# Variants of a Nanobody Interface on a DUF4783 Domain

## The site and the starting design

The target is a DUF4783 domain-containing protein from Bacteroidota, and the binder is a nanobody. The site poses a mixed chemical problem: greasy and aromatic side chains lie on strands beside clusters of acidic residues, with a few basic residues among them. A binder must cover the greasy surface while matching charges around it. Both the structures and every reported effect on binding are computed, not measured.

Target sequence: MKTRLIISTIIISFSISLHAQDSDQVMSQIKAAIKSMNASALASHFSDRIDLETPGIDGSYSKNQAEVIINDFFKKEPLKSFTINHQGSSNDGSKYMIGTYINKSDKEYRVYILIKISGDNFKINQLQFEED

Starting binder sequence: EVQLVESGGGLVQTGGSLRLSCTASGSILSFYFMGWYRQVPGTQYELVAGINSKGRTNYEDSVKGRFTISRDNAKNTLYLQMNSLKPEDTGMYYCAGLQNSANSPSWGQGTQVTVSS

Predicted complex (target, then binder):
Amino acid sequence: MKTRLIISTIIISFSISLHAQDSDQVMSQIKAAIKSMNASALASHFSDRIDLETPGIDGSYSKNQAEVIINDFFKKEPLKSFTINHQGSSNDGSKYMIGTYINKSDKEYRVYILIKISGDNFKINQLQFEED
Amino acid sequence: EVQLVESGGGLVQTGGSLRLSCTASGSILSFYFMGWYRQVPGTQYELVAGINSKGRTNYEDSVKGRFTISRDNAKNTLYLQMNSLKPEDTGMYYCAGLQNSANSPSWGQGTQVTVSS
């Protein structure tokens, strides 16, 4: 009987932890999605509307439209390396990352990622791949 | 190494304006990103406004519509025009730049902005 109470307490605590993500975890997941060229994994972090720039594309898109655009970018610009050069925050609680995406043809893109709080989660609000 | 020197801080009344300048010892075109950061003692540096090499700007929500970041490449100077100032804008303001030739940002020494009620 005492063992059932301990299990219930552990499950409740674990469930609460799984529903709230910290910004470091979300930023790590975003980096991993880009490093694996996984458009679906990356798009799981998109806000409902996202400001997106890739070569020839610069606008505001729905999450689903942006996933298609990013998948096309990964197909056309297959990754050689991706690194984060700088990250930080603003007083409004937003986070940002600035990185370098190098494709297999050694073409370099500066990557800008803005992450804002949406409810209990951090979501990508802006994503840009700018030619250096 | 390109050095950054801020100026233009001071004491101003609520609703007033200040223009901060950040002059580089070399070409600011070497920076792919530049920003103005604010620190209140005991806190981390927080990005207030940024500008990239393409001229794309970004602002924290509390300063949108009041502050304008800009560059003058011929003068190697980054600006922050600060209008409709509020007491919560008080802090030490730093210019920073990111460049491919360095592993960490270049920072200025800071300029104090104090907004009185």

In the starting model, binder Y32 (CDR1) covers target I98 and R110, while binder R56 (CDR2) forms salt bridges with target E53, D58 and E130. Binder L98 (CDR3) rests against target H86. Framework residues E46 and L47 hydrogen-bond along target S89 to N91.

## Y to F at position 32, R to G at position 56, L to I at position 98

Against the current lead, here the starting design, this triple variant is predicted to lose heavily on affinity. The lead stays unchanged. F32 still covers target I98 and R110 and reaches V111 and Y112, and I98 keeps the contact with target H86. G56, however, has no steady contact, so all three salt bridges of R56 disappear, and the modelled pose shifts. Losing that positive charge beside acidic residues may contribute, but the three substitutions are not separated.

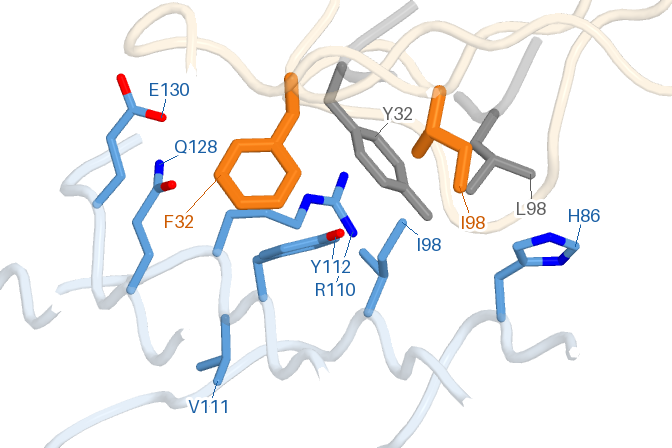
Close-up of Y to F at position 32 and L to I at position 98, with old side chains gray, new ones orange and target residues blue, including I98, R110 and Y112. Each close-up shows one of several predicted models, with close polar atoms joined by dashes; the discussion ignores those that don't recur across predictions.

## N to S at position 52, K to S at position 54, R to K at position 56, N to Q at position 100

For this variant, with three substitutions in CDR2 and one in CDR3, the binding affinity is predicted to decline sharply, and the lead is kept. In the lead, N52 packs against target Y112 and hydrogen-bonds to E130, R56 bridges the acidic cluster, and N100 hydrogen-bonds to target R110. K54 makes only glancing contact with E130 and E131. The variant's placement is too uncertain to show which of these contacts survive, so the cause stays open.

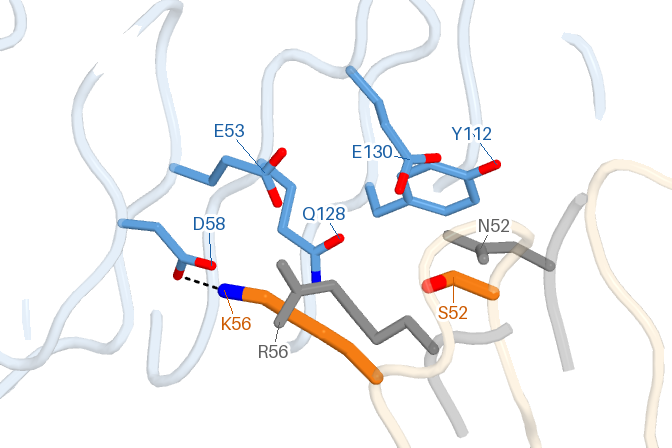
Close-up of R to K at position 56 and N to S at position 52, with target residues E53, D58, Y112, Q128 and E130.

## L to S at position 29, Y to F at position 32, K to R at position 54, L to F at position 98

Bottom line on this four-site variant: much poorer predicted binding, with the lead retained. In the lead, L29 (CDR1) has no steady contact, Y32 covers target I98 and R110, and L98 touches target H86. The larger F98 may be hard to fit, but the model gives no reliable placement to test that idea.

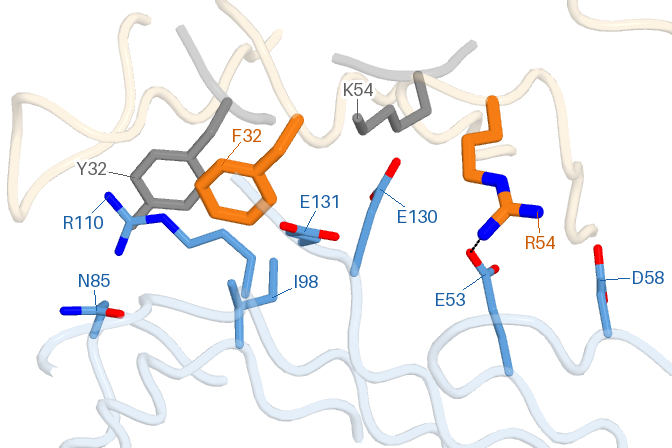
Close-up of Y to F at position 32 and K to R at position 54, with target residues including E53, D58, I98, R110 and E130.

## N to Q at position 58

When this single CDR2 substitution is introduced into the current lead, binding to the target is predicted to improve, and Q58 is carried forward. The contacts do not explain why. N58 hydrogen-bonds to target Q126, whereas Q58 only brushes target Y96 and L114. Elsewhere, binder K64 no longer sits close to the like-charged target K116.

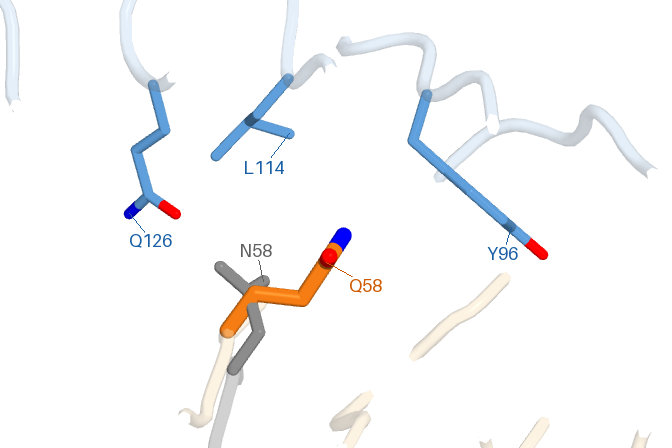
Close-up of N to Q at position 58, with target residues Y96, L114 and Q126.

## Y to T at position 32, N to R at position 52, L to F at position 98, P to A at position 105

With these four substitutions in place, binding to the target is predicted to be far weaker than for the current lead, which stands. T32 gives up the aromatic ring that covers target I98 and R110, a plausible source of loss. The other changes confound that reading, and no dependable pose shows the new contacts.

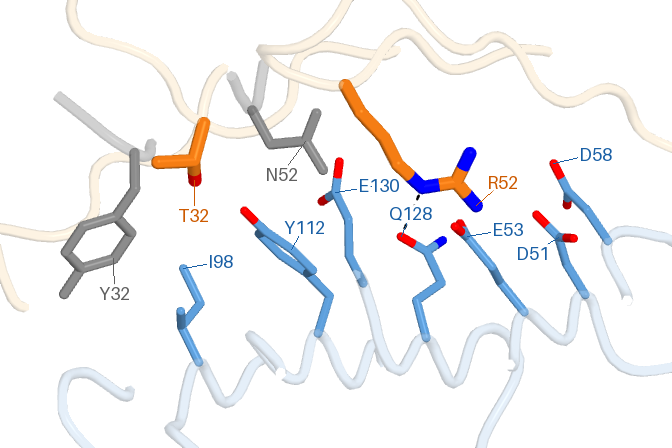
Close-up of N to R at position 52 and Y to T at position 32, with target residues including E53, D58, I98, Y112 and E130.

## Y to F at position 32, N to L at position 52, Q to A at position 58, S to R at position 101

Against the current lead, this variant is predicted to lose on affinity, and it is not adopted. F32 keeps its cover over target I98 and R110, and L52 still packs on Y112 but gives up the hydrogen bond to E130. A58 makes slight contact with target Y112 and L114. R101 (CDR3) gains a salt bridge with target E108, yet binder R56 loses its bridges to E53 and E130. That trade in charge pairing may be unfavorable.

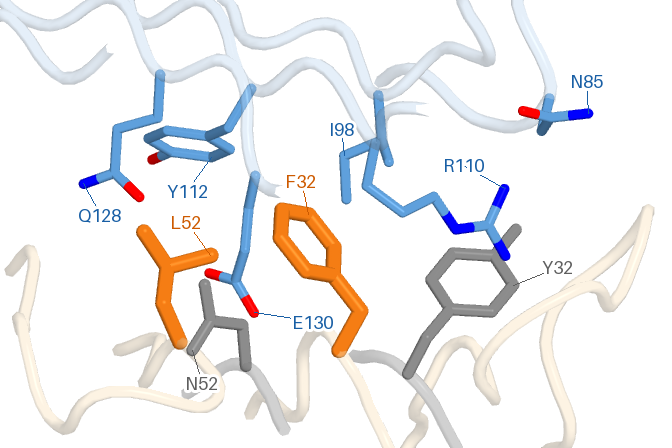
Close-up of Y to F at position 32 and N to L at position 52, with target residues including I98, R110, Y112 and E130.

## Y to F at position 32, N to L at position 52, Q to N at position 58, N to F at position 100

For this variant, the binding affinity is predicted to improve, and all four substitutions enter the lead, returning position 58 to N. F32 spreads over target I98, R110, V111 and Y112; L52 packs on Y112 and Q128. N58 now packs on L114 and hydrogen-bonds to K116. F100 adds packing on R110, E130 and D132. Broader nonpolar cover may outweigh the loss of R56's bridges to E53 and E130, though no single change can claim the gain.

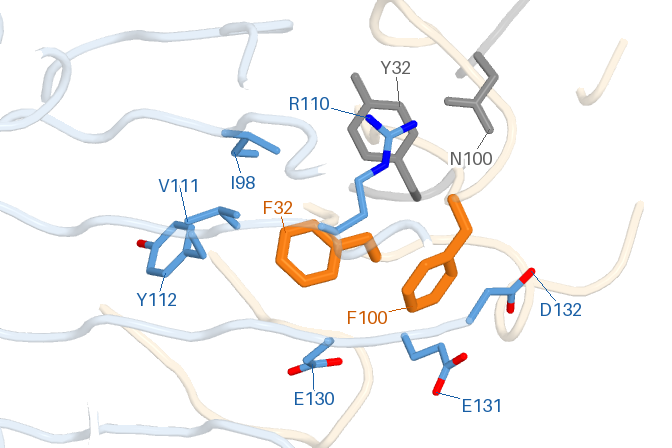
Close-up of Y to F at position 32 and N to F at position 100, with target residues including I98, R110, Y112, E130 and D132.

## K to R at position 54

Bottom line on this CDR2 substitution: predicted binding is essentially unaffected, and the lead keeps K54. Both side chains form a salt bridge with target E53 and pack on E130. Their shared positive charge probably explains the tie.

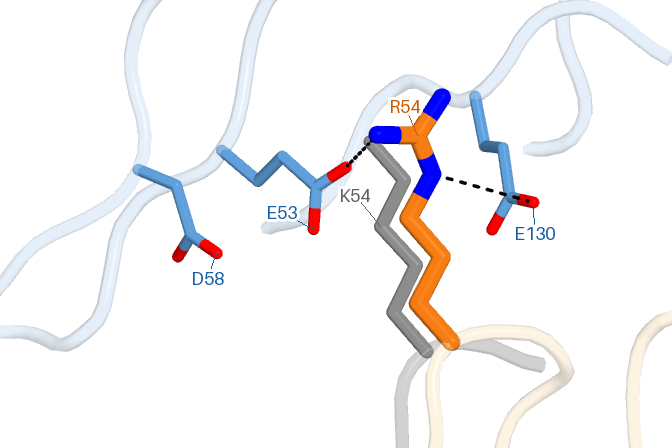
Close-up of K to R at position 54, with target residues E53, D58 and E130.

## F to W at position 100

When this CDR3 substitution is introduced into the current lead, binding to the target is predicted to hold about steady, and F100 remains. W100 preserves the backbone hydrogen bond to target R110 and the packing on R110, E130 and D132, adding contact with E131. Either aromatic ring seems to suit this spot.

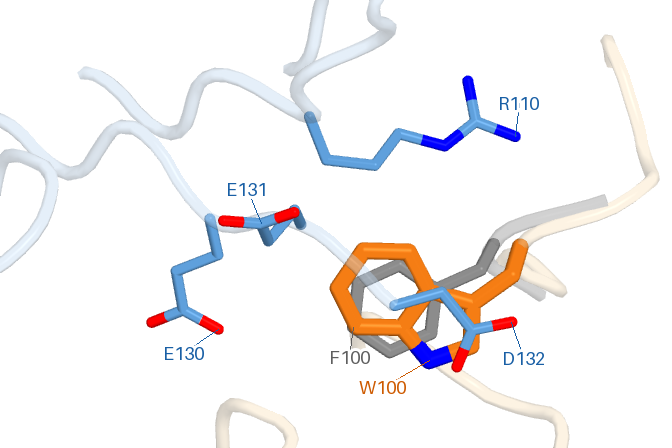
Close-up of F to W at position 100, with target residues R110, E130, E131 and D132.

## F to L at position 32, K to L at position 54, L to Y at position 98, F to L at position 100

With these substitutions in place, binding to the target is predicted to be far weaker than for the current lead, which is kept. Two aromatic rings and the positive charge facing target E53 are removed together. Any of these losses could matter, but the variant has no trustworthy pose to tell them apart.

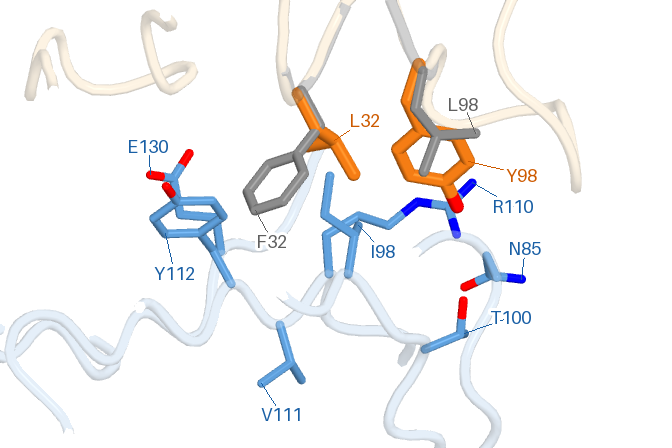
Close-up of F to L at position 32 and L to Y at position 98, with the variant laid onto the earlier design's pose and target residues including I98, R110, Y112 and E130.

## K to Q at position 54, T to E at position 57, L to M at position 98, F to G at position 100

Against the current lead, this variant is predicted to lose very heavily on affinity, and the lead stands. The modelled pose shifts, and none of the four new residues holds a steady contact. Gone are K54's salt bridge with target E53, T57's backbone hydrogen bond to Q126, L98's packing on I98 and F100's packing on R110, E130 and D132. Removing a charge and an aromatic ring together may undermine the placement.

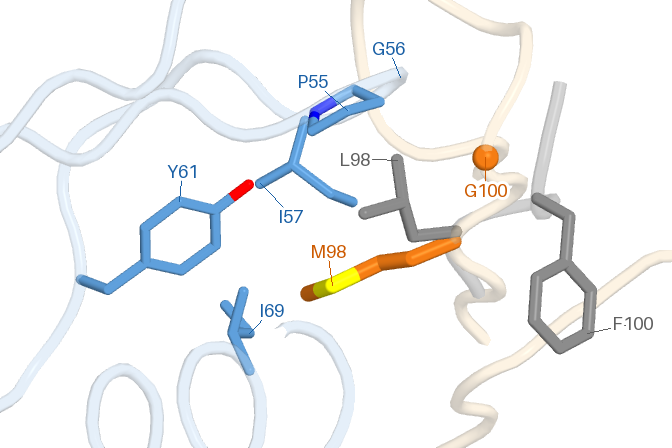
Close-up of F to G at position 100 and L to M at position 98, with the old binder laid onto the new pose and target residues P55, G56, I57, Y61 and I69.

## F to Q at position 32

For this single CDR1 variant, the binding affinity is predicted to decline sharply, so F32 stays. Q32 packs only on target R110, losing I98, V111, Y112 and E130. A polar, non-aromatic side chain is probably a poor match for this largely greasy patch.

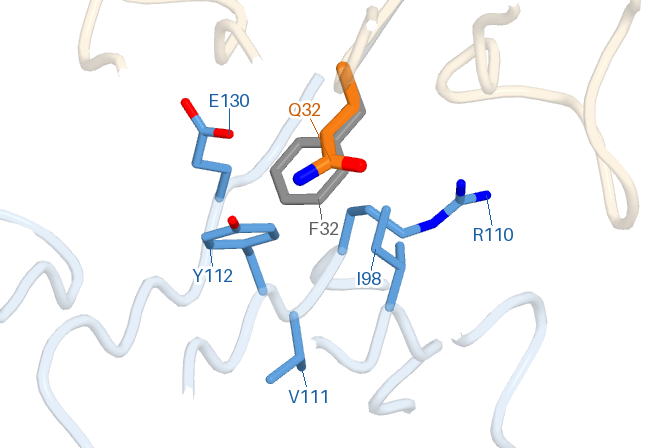
Close-up of F to Q at position 32, with target residues I98, R110, V111, Y112 and E130.

## L to M at position 52, S to D at position 53, R to K at position 56, S to K at position 101

Bottom line on this variant: much poorer predicted binding, and the lead is unchanged. D53 gains a salt bridge with target R110 but sits near the like-charged E130, where S53 had hydrogen-bonded; that repulsion may hurt. K56 keeps a bridge to target D58 but loses D51. K101 gains one to E108, while F32 loses V111, Y112 and E130.

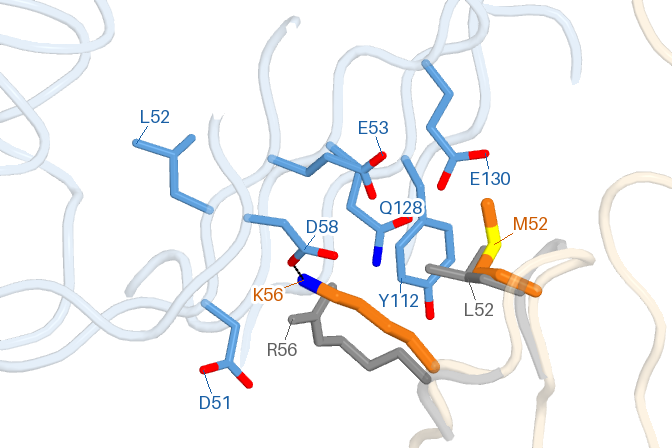
Close-up of R to K at position 56 and L to M at position 52, with target residues including D51, E53, D58, Y112 and E130.

## K to R at position 54, R to G at position 56, A to P at position 102, P to M at position 105

When these substitutions are introduced into the current lead, binding to the target is predicted to hold about steady, and none is adopted. R54 retains the salt bridge with target E53, and M105 still packs on H86. G56 loses the bridges to D51 and D58, and P102 loses a backbone hydrogen bond to R110. New contacts from binder F33 to target Y96 and from N103 to N85 and R110 may compensate.

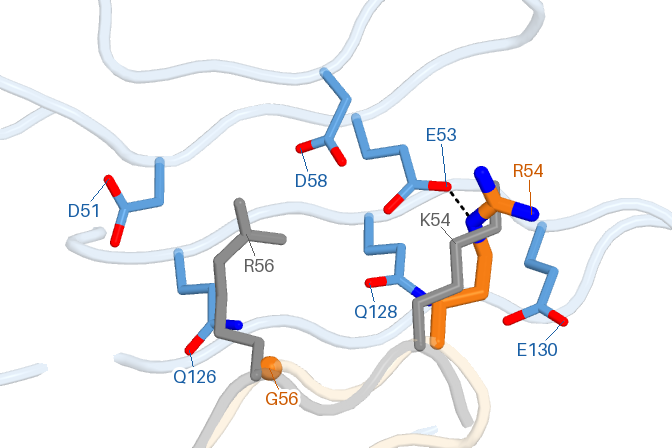
Close-up of K to R at position 54 and R to G at position 56, with target residues including D51, E53, D58, Q126 and E130.

## L to S at position 29, Q to E at position 99, P to M at position 105

With these three substitutions in place, binding to the target is predicted to be stronger than for the current lead, and all three are carried forward. The contacts offer little explanation: S29 has no steady contact, E99 keeps the backbone hydrogen bond to target R110, and M105 packs on H86 as P105 did. A negative charge near R110 may help, but no salt bridge appears.

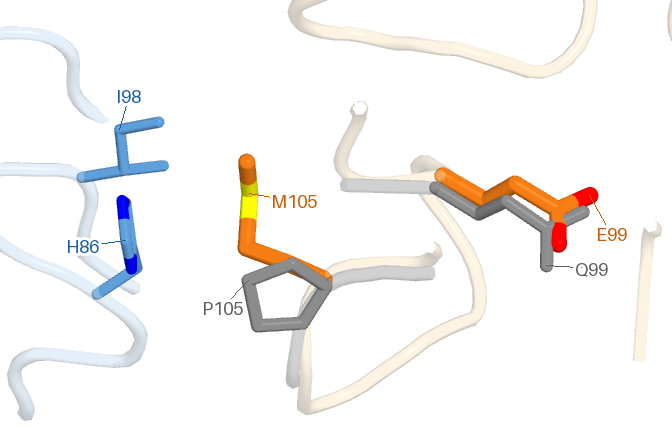
Close-up of P to M at position 105 and Q to E at position 99, with target residues H86 and I98.

## The best design overall

This last variant is the overall best, predicted to bind far better than the starting design. It differs by S29, F32, L52, E99, F100 and M105.

Final binder sequence: EVQLVESGGGLVQTGGSLRLSCTASGSISSFFFMGWYRQVPGTQYELVAGILSKGRTNYEDSVKGRFTISRDNAKNTLYLQMNSLKPEDTGMYYCAGLEFSANSMSWGQGTQVTVSS

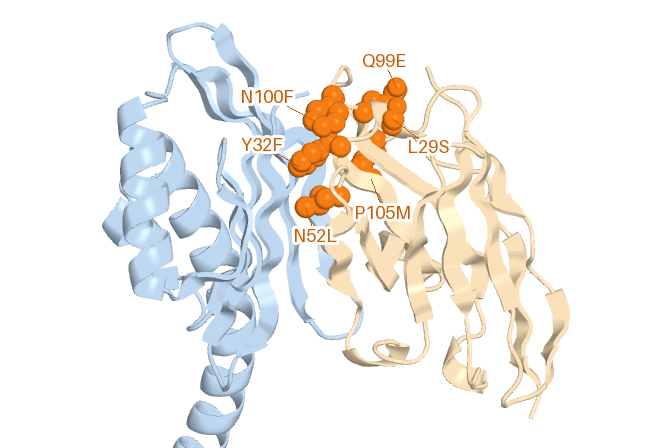
The whole final complex, with the target pale blue, the binder pale orange and the side chains that differ from the start shown as orange spheres.

## What this target wants from a binder

The predictions favor an aromatic residue at position 32, over target I98, R110, V111 and Y112. Q alone is strongly disfavored there, and T and L appear only in poor combinations. Position 100 favors F, with W equivalent, beside R110, E130 and D132.

Position 54 favors a positive charge facing E53, whether K or R. R56 pairs with acidic residues, but its importance is unsettled: G accompanies both a large loss and a tie. At position 52, L packs on Y112 in the best design, though its own effect was never isolated. Position 58 accepts N or Q, depending on context.

L98 is best left alone, since every replacement coincides with a large loss, though never by itself. The framework contacts of E46 and L47 with S89 and S90 also merit keeping, although neither residue was varied. The main things to avoid are a polar residue at position 32 and, more tentatively, added negative charge near E130.